Side-chain changes in an antibody Fv against a Bacillota (Fe-S)-binding protein

The surface covered by the starting antibody ran from the target's N-terminal helix, across a strand and neighbouring loops, to its C-terminal tail. It combined hydrophobic side chains with charges of both signs. Every structure and binding effect described here was predicted by computation rather than measured.

Target sequence: MEKAELYEMFQKGLASVAGECCLASKADLAAVLVEIFRKKDTQEVAIVESPLLKDTGVVSALKAAGIKTDTDYIRKNAPDDKGGVTEADYGIANLGSLVQMKDNVDDRIVETVADVYVGIVKLSKIVDTFDTMIDIMAETKPFPKFAGIITGPSRTADIECVGTVGVHGPRQYSVVVVKDA

Starting Fv: VH: DVQLQESGPSLVKPSQTLSLTCSVTGDSDSSNALSWIRKFPGNRLEYMGYVYDEEITVYNPSLKSRISITRDTSKNQYYLDLNSVTTEDTATYYCANHDLEYWGQGTLVTVSA VL: DIVLTQSPATLSVTPGNSVSLSCRASQSVRVLLHWYQQKSHESPRLLIKAASIRESGIPSRFSGSGSGTDFTLSINSVETEDFGMYFCQQSENLIFTFGGGTKLEIK

Predicted starting complex, target first:
Amino acid sequence: MEKAELYEMFQKGLASVAGECCLASKADLAAVLVEIFRKKDTQEVAIVESPLLKDTGVVSALKAAGIKTDTDYIRKNAPDDKGGVTEADYGIANLGSLVQMKDNVDDRIVETVADVYVGIVKLSKIVDTFDTMIDIMAETKPFPKFAGIITGPSRTADIECVGTVGVHGPRQYSVVVVKDA
Amino acid sequence: DVQLQESGPSLVKPSQTLSLTCSVTGDSDSSNALSWIRKFPGNRLEYMGYVYDEEITVYNPSLKSRISITRDTSKNQYYLDLNSVTTEDTATYYCANHDLEYWGQGTLVTVSA
Amino acid sequence: DIVLTQSPATLSVTPGNSVSLSCRASQSVRVLLHWYQQKSHESPRLLIKAASIRESGIPSRFSGSGSGTDFTLSINSVETEDFGMYFCQQSENLIFTFGGGTKLEIK
């Protein structure tokens, strides 16, 4: 499947789970994140820094834009920060899902507690289906301490509310696909 | 400071492969991404695709299986190959950087028997 | 594919007057809409990026506005060097698309 077709499938998959999707180059990633958080009225962000996020200057750009940015003490700080950013290891296009395969819990904490969550995924790490992702997991050695799938904002009908978006978890779920990584 | 220049044949016969080179000169510390765009008679522009760093290629699905974009890092050159051309592939071909800020001067390729 | 529709196809104007060129996208491109000028026998020249950001060296009489699906390029007090073709381009998708162009010509 061509990359363009795969990306379109991912856009549609994210839309089907009330997620948003946009593109950035490495050069634009920091500016795109600033724009997202400003548009969503977010002044405090917790970030788990990956090599890509360090190399693209995301933390410095958010701070220069007046957004409080926490990279340390994630368990303490992330619950108090409206925004959250992590880099996912993979994306599953037909589901609109992100995959974490990490030894550290910080990514999971940020993804769980943020009201405005932005996930970063490299275009090269988007796979077509869940079955493809399972094959990749089966071949991964050593297997990480955590493997999880993030599929859009939390939705629940267990409190007799049907179709409520973002009330009981992250209210907004955005993914930025980095097209030159 | 970056300069882009397309080169290659100006005439190609139908069913053959159109092959073009984009040579990049000047400061190259920025992006390793190069795009190809073509302009048909009648002013229609079509984005063909890009390559980043030999590893990531993205092609317009309209050109599926016919297009290849590659890079030679030793020469700082990029290549476009378009297979099985028809007269409908007659266009001016441009290379451009990732954000289409800098364009080559373009090279007209005519596909004619 | 995101289709960009430019109107009018041709715009005739007397130098010194102001004009507006329209670009409409078939779906939202947020602000990732860019404007180019192309004169005969020249390569496209980027004028405005991200809907409203003027490129370095572009005269202040050029300005852009819009978001989502409706975008406008404005040229205040058109000068004789401004005549030529104008294209919009979206970068919301991996595969960029261009509008069909507006020809700006002397009245």

Antibody residues are marked HC (heavy chain) or LC (light chain), and unmarked residues belong to the target. Numbering is sequential along each chain. Each mutant was built on the working design, the best one so far, and compared with it.

After HC Y50R + HC Y59A, the binder showed a large loss in predicted affinity. In CDR-H2, HC Y50 had hydrogen-bonded to the backbone of K179, while HC Y59 only grazed E2 and A4. The mutant could not be placed reliably on the target. An arginine beside a lysine may have been unfavourable, but the two changes could not be separated, and both were dropped.

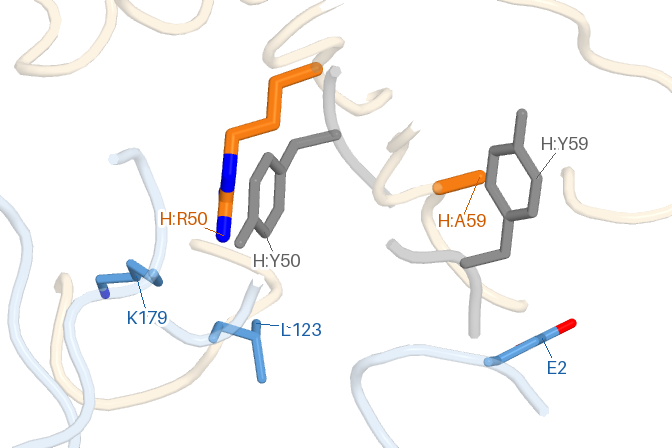
HC Y50R + HC Y59A with target E2, L123 and K179, showing old side chains in gray, new ones in orange and target residues in blue. The close-ups each come from a single predicted structure, whose polar contacts are dashed; the text counts only contacts that most of the models share.

HC H98E made predicted binding stronger. This CDR-H3 histidine had rested against K179 and hydrogen-bonded to it. The glutamate lost that bond but lay against both K179 and D180, and neighbouring HC D99 gained a salt bridge to K179. A more acidic loop plausibly suited the lysine enough to outweigh the like charge of D180. The change entered the working design.

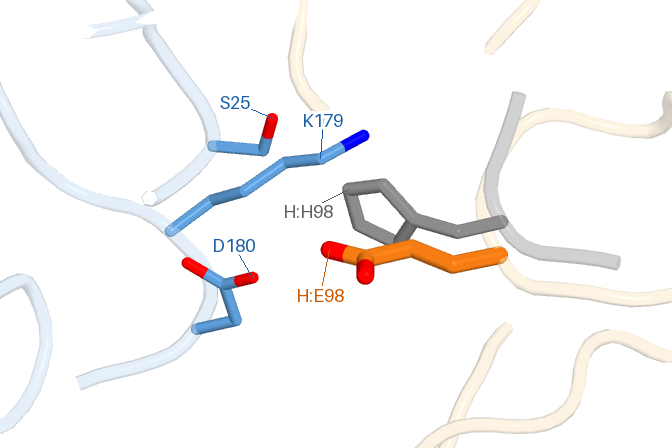
HC H98E with target S25, K179 and D180.

The binder with HC Y50F + HC Y59W was predicted to fall far short of the working design. No dependable pose emerged. Phenylalanine lacks the hydroxyl available to HC Y50 for bonding to the K179 backbone, but the bulky tryptophan, at a position that had only brushed E2 and A4, could also have been responsible. Neither was kept.

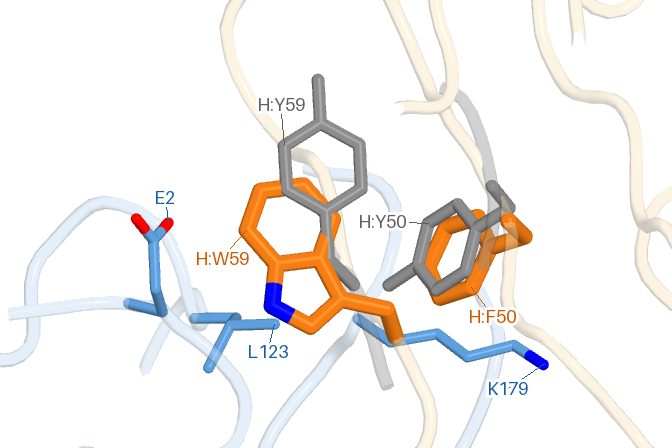
HC Y50F + HC Y59W with target E2, L123 and K179.

For HC T57D + LC V31I, the computed verdict was a gain. In CDR-L1, the valine had made no lasting contact, whereas the slightly larger isoleucine reached A31 and E35 on a target helix. In CDR-H2, position 57 went from skimming K3 to no stable contact.

The surrounding contacts shifted too. HC Y50 settled against K179, HC Y52 gained A181 but lost its hydrogen bond to K26, and HC I56 moved from D180 and A181 to L123. Extra hydrophobic packing was a plausible explanation, though neither change was tested alone. Both were carried forward.

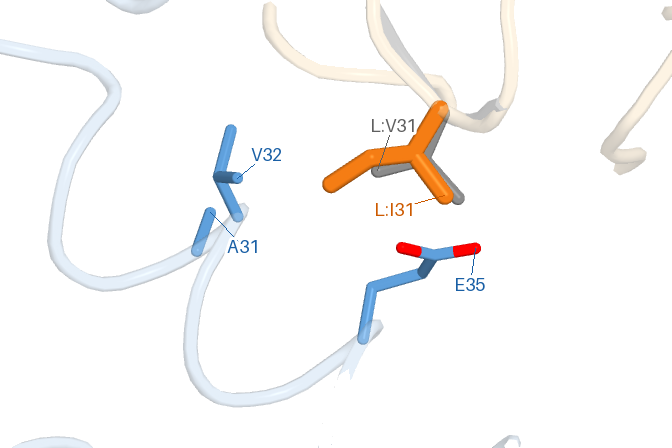
LC V31I with target A31, V32 and E35, with the old binder superimposed on the new pose.

After HC Y52E, predicted affinity fell. The tyrosine in CDR-H2 had covered D180 and A181 at the target's tail, but glutamate touched only D180. HC I56 slid from L123 back to the tail, HC Y50 lost its packing against K179, and HC D99 lost a hydrogen bond to S25. An acid was probably a poor substitute for a broad ring beside an aspartate, and the tyrosine stayed.

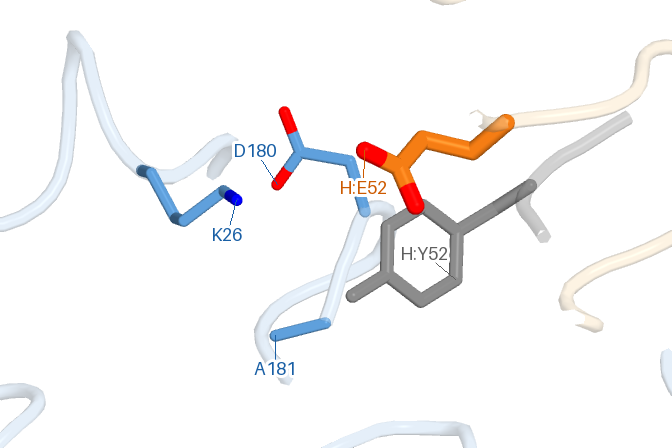
HC Y52E with target K26, D180 and A181.

HC Y52H + LC I31P made modelled binding weaker. Histidine kept contact with D180 and hydrogen-bonded to its backbone, but no longer covered A181. Proline gave up the isoleucine's contact with A31 and scarcely reached E35, while adjacent LC R30 lost a salt bridge to E35. Both side chains were smaller and covered less of the target, so either could have contributed. The pair was discarded.

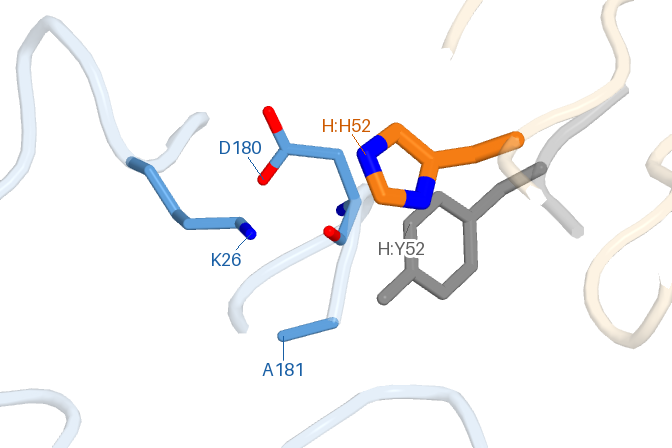
HC Y52H with target K26, D180 and A181.

The binder with HC E55K was predicted to underperform the working design. This CDR-H2 glutamate had lightly touched K3 and S124, and the lysine held no consistent contact. Reversing the charge near K3 may have replaced attraction with repulsion, although such faint contacts offered little evidence. The glutamate remained.

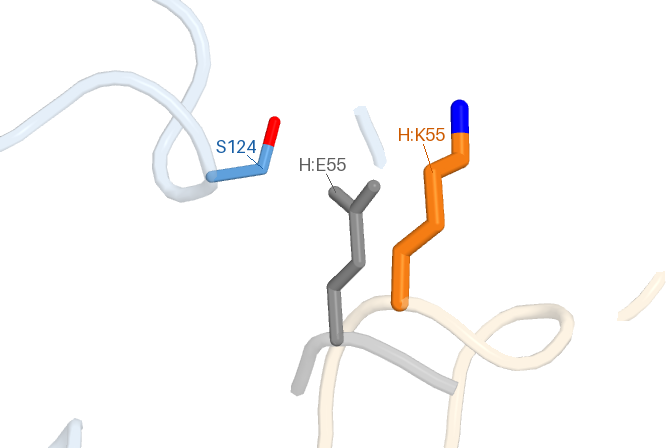
HC E55K with target S124.

For HC Y50K, the computed verdict was a large loss. The tyrosine had both leaned on K179 and bonded to its backbone, and with lysine the complex had no trustworthy pose. This single change, also rejected, showed that position 50 was sensitive regardless of position 59.

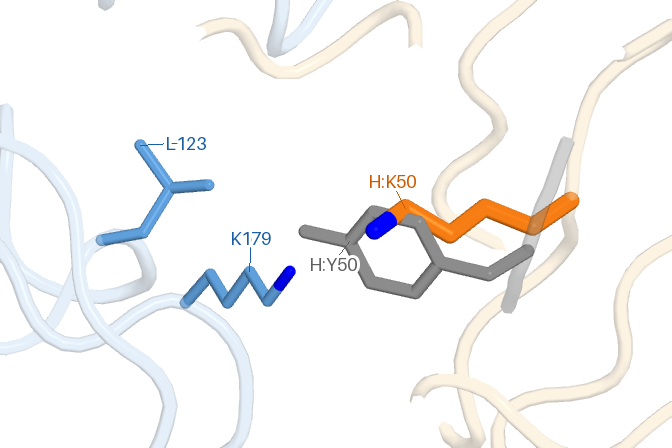
HC Y50K with target L123 and K179.

After HC Y50Q, predicted affinity dropped steeply. Glutamine made only glancing contact with K179, without the backbone hydrogen bond. HC I56 also lost contact with S124, and LC R30 lost its salt bridge to E35. Because glutamine is neutral, charge repulsion could not explain every loss at this position. The fit of the tyrosine, probably ring and hydroxyl together, was the likelier requirement, and it was retained.

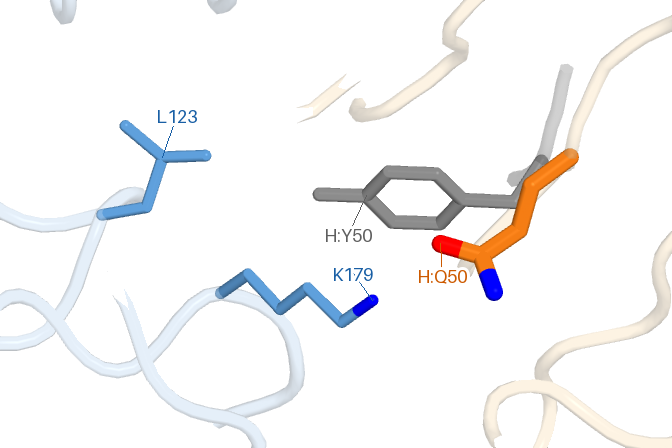
HC Y50Q with target L123 and K179.

LC L94E made predicted binding far weaker. The leucine in CDR-L3 had nestled against A4, Y7 and L23, and the mutant yielded no reliable binding arrangement. Burying a carboxylate in that largely hydrophobic patch would cost it its water with little in return, a likely reason for the loss. The leucine stayed.

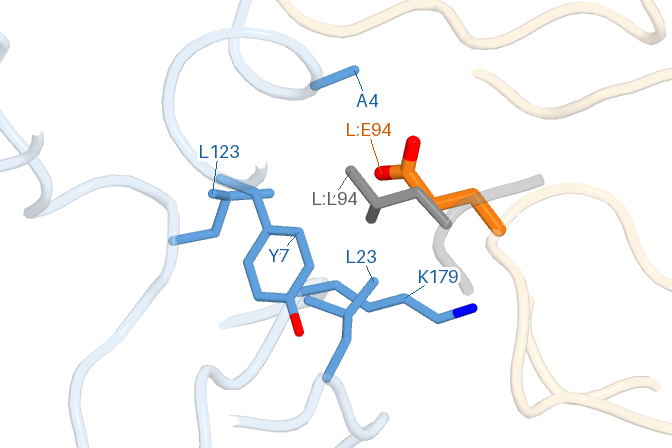
LC L94E with target A4, Y7, L23, L123 and K179.

The binder with HC Y52E + LC F96H roughly matched the working design in predicted affinity. Position 52 again lost A181 and kept D180. In CDR-L3, however, histidine hydrogen-bonded to K179, which phenylalanine had hardly reached. LC L94 also gained contact with K179, and HC D99 with A27. Since HC Y52E alone had lowered predicted affinity in the same background, LC F96H appeared to compensate. With no net gain, neither was adopted.

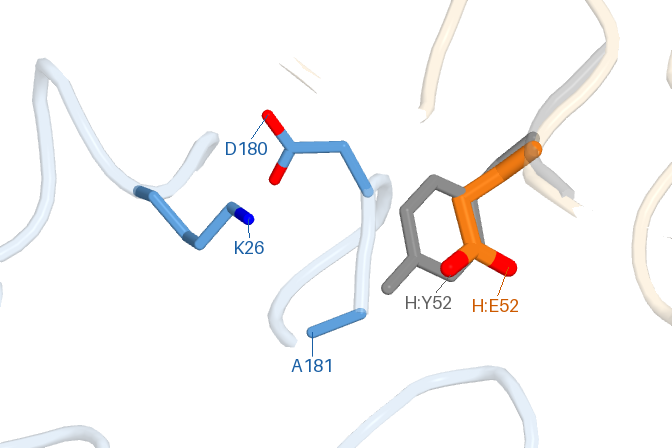
HC Y52E with target K26, D180 and A181.

For LC E92A, the computed verdict was a gain. This CDR-L3 glutamate had only brushed L23, and alanine made similarly faint contact with Y7 and L23. Elsewhere, LC R30 came near the like charge of K39. These contacts did not explain the improvement, though removing a charge beside the hydrophobic patch may have helped. The change joined the working design.

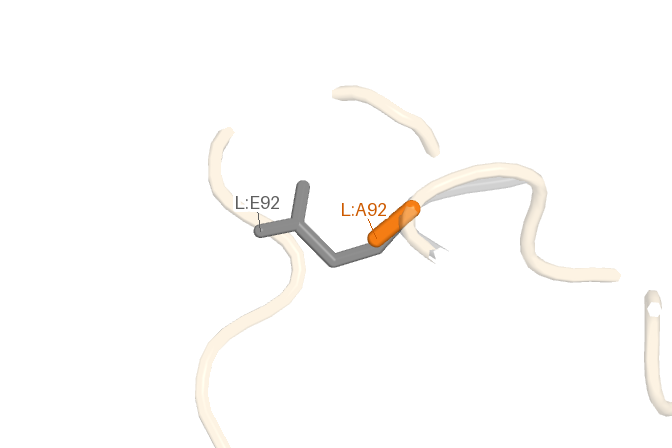
LC E92A, with no target residue close enough to be drawn.

After HC Y52E, now in the background containing LC E92A, the binder showed a large loss in predicted affinity. Glutamate again touched D180 without covering A181, and HC I56 again left L123 for the tail. HC D99 moved away from the like charges of D28 and D180, but any relief was evidently insufficient. The tyrosine was kept.

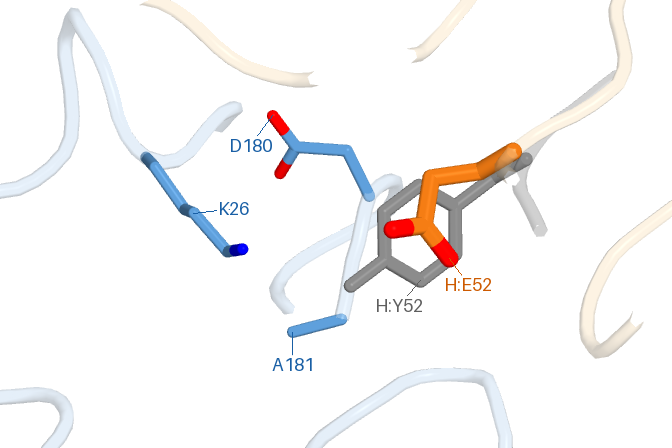
HC Y52E with target K26, D180 and A181.

LC N93Q made essentially no difference to predicted binding. Both amides only skimmed L23 from CDR-L3, so the extra methylene apparently found nothing useful to reach. The working design was left unchanged.

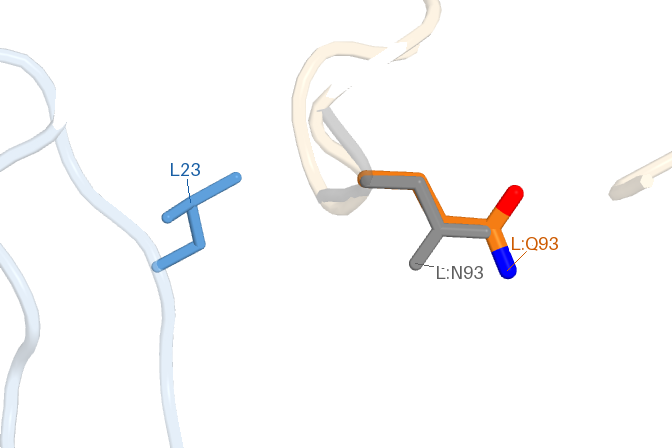
LC N93Q with target L23.

The best design combined HC T57D + HC H98E + LC V31I + LC E92A. It was predicted to bind far better than the starting antibody, with a confidently modelled interface.

Final Fv: VH: DVQLQESGPSLVKPSQTLSLTCSVTGDSDSSNALSWIRKFPGNRLEYMGYVYDEEIDVYNPSLKSRISITRDTSKNQYYLDLNSVTTEDTATYYCANEDLEYWGQGTLVTVSA VL: DIVLTQSPATLSVTPGNSVSLSCRASQSVRILLHWYQQKSHESPRLLIKAASIRESGIPSRFSGSGSGTDFTLSINSVETEDFGMYFCQQSANLIFTFGGGTKLEIK

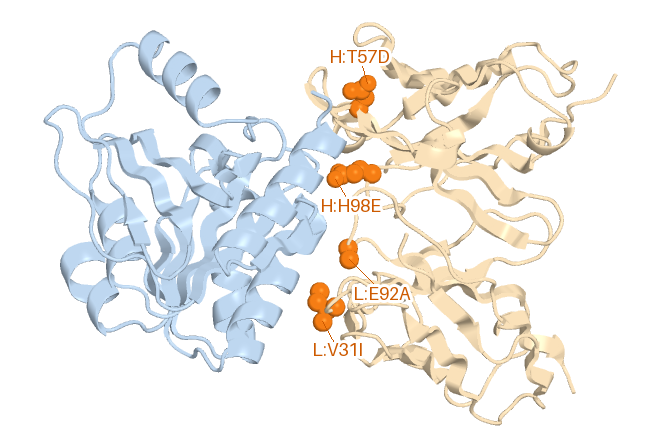
The whole final complex, with the target in pale blue, the binder in pale orange and side chains that differ from the start as orange spheres.

At the target's tail, the predictions favoured two tyrosines: HC Y50 against K179 and its backbone, and HC Y52 across D180 and A181. Nearby, HC I56 lay against L123 and S124, and HC E55 hydrogen-bonded to S124. Glutamate was preferred to histidine at HC 98 despite the nearness of D180, with HC D99 bonding to S25.

For the light chain, they favoured hydrophobic LC L94 against A4, Y7 and L23, with alanine rather than glutamate at LC 92. Along the helix, LC R30 paired with E35 and LC L32 covered D28 and V32. LC I31 lay against A31 and E35, though its benefit was never isolated. The changes to avoid, by these predictions, were replacing HC Y50, putting lysine at HC 55, introducing an acid at LC 94, and placing one at HC 52 without a compensating change.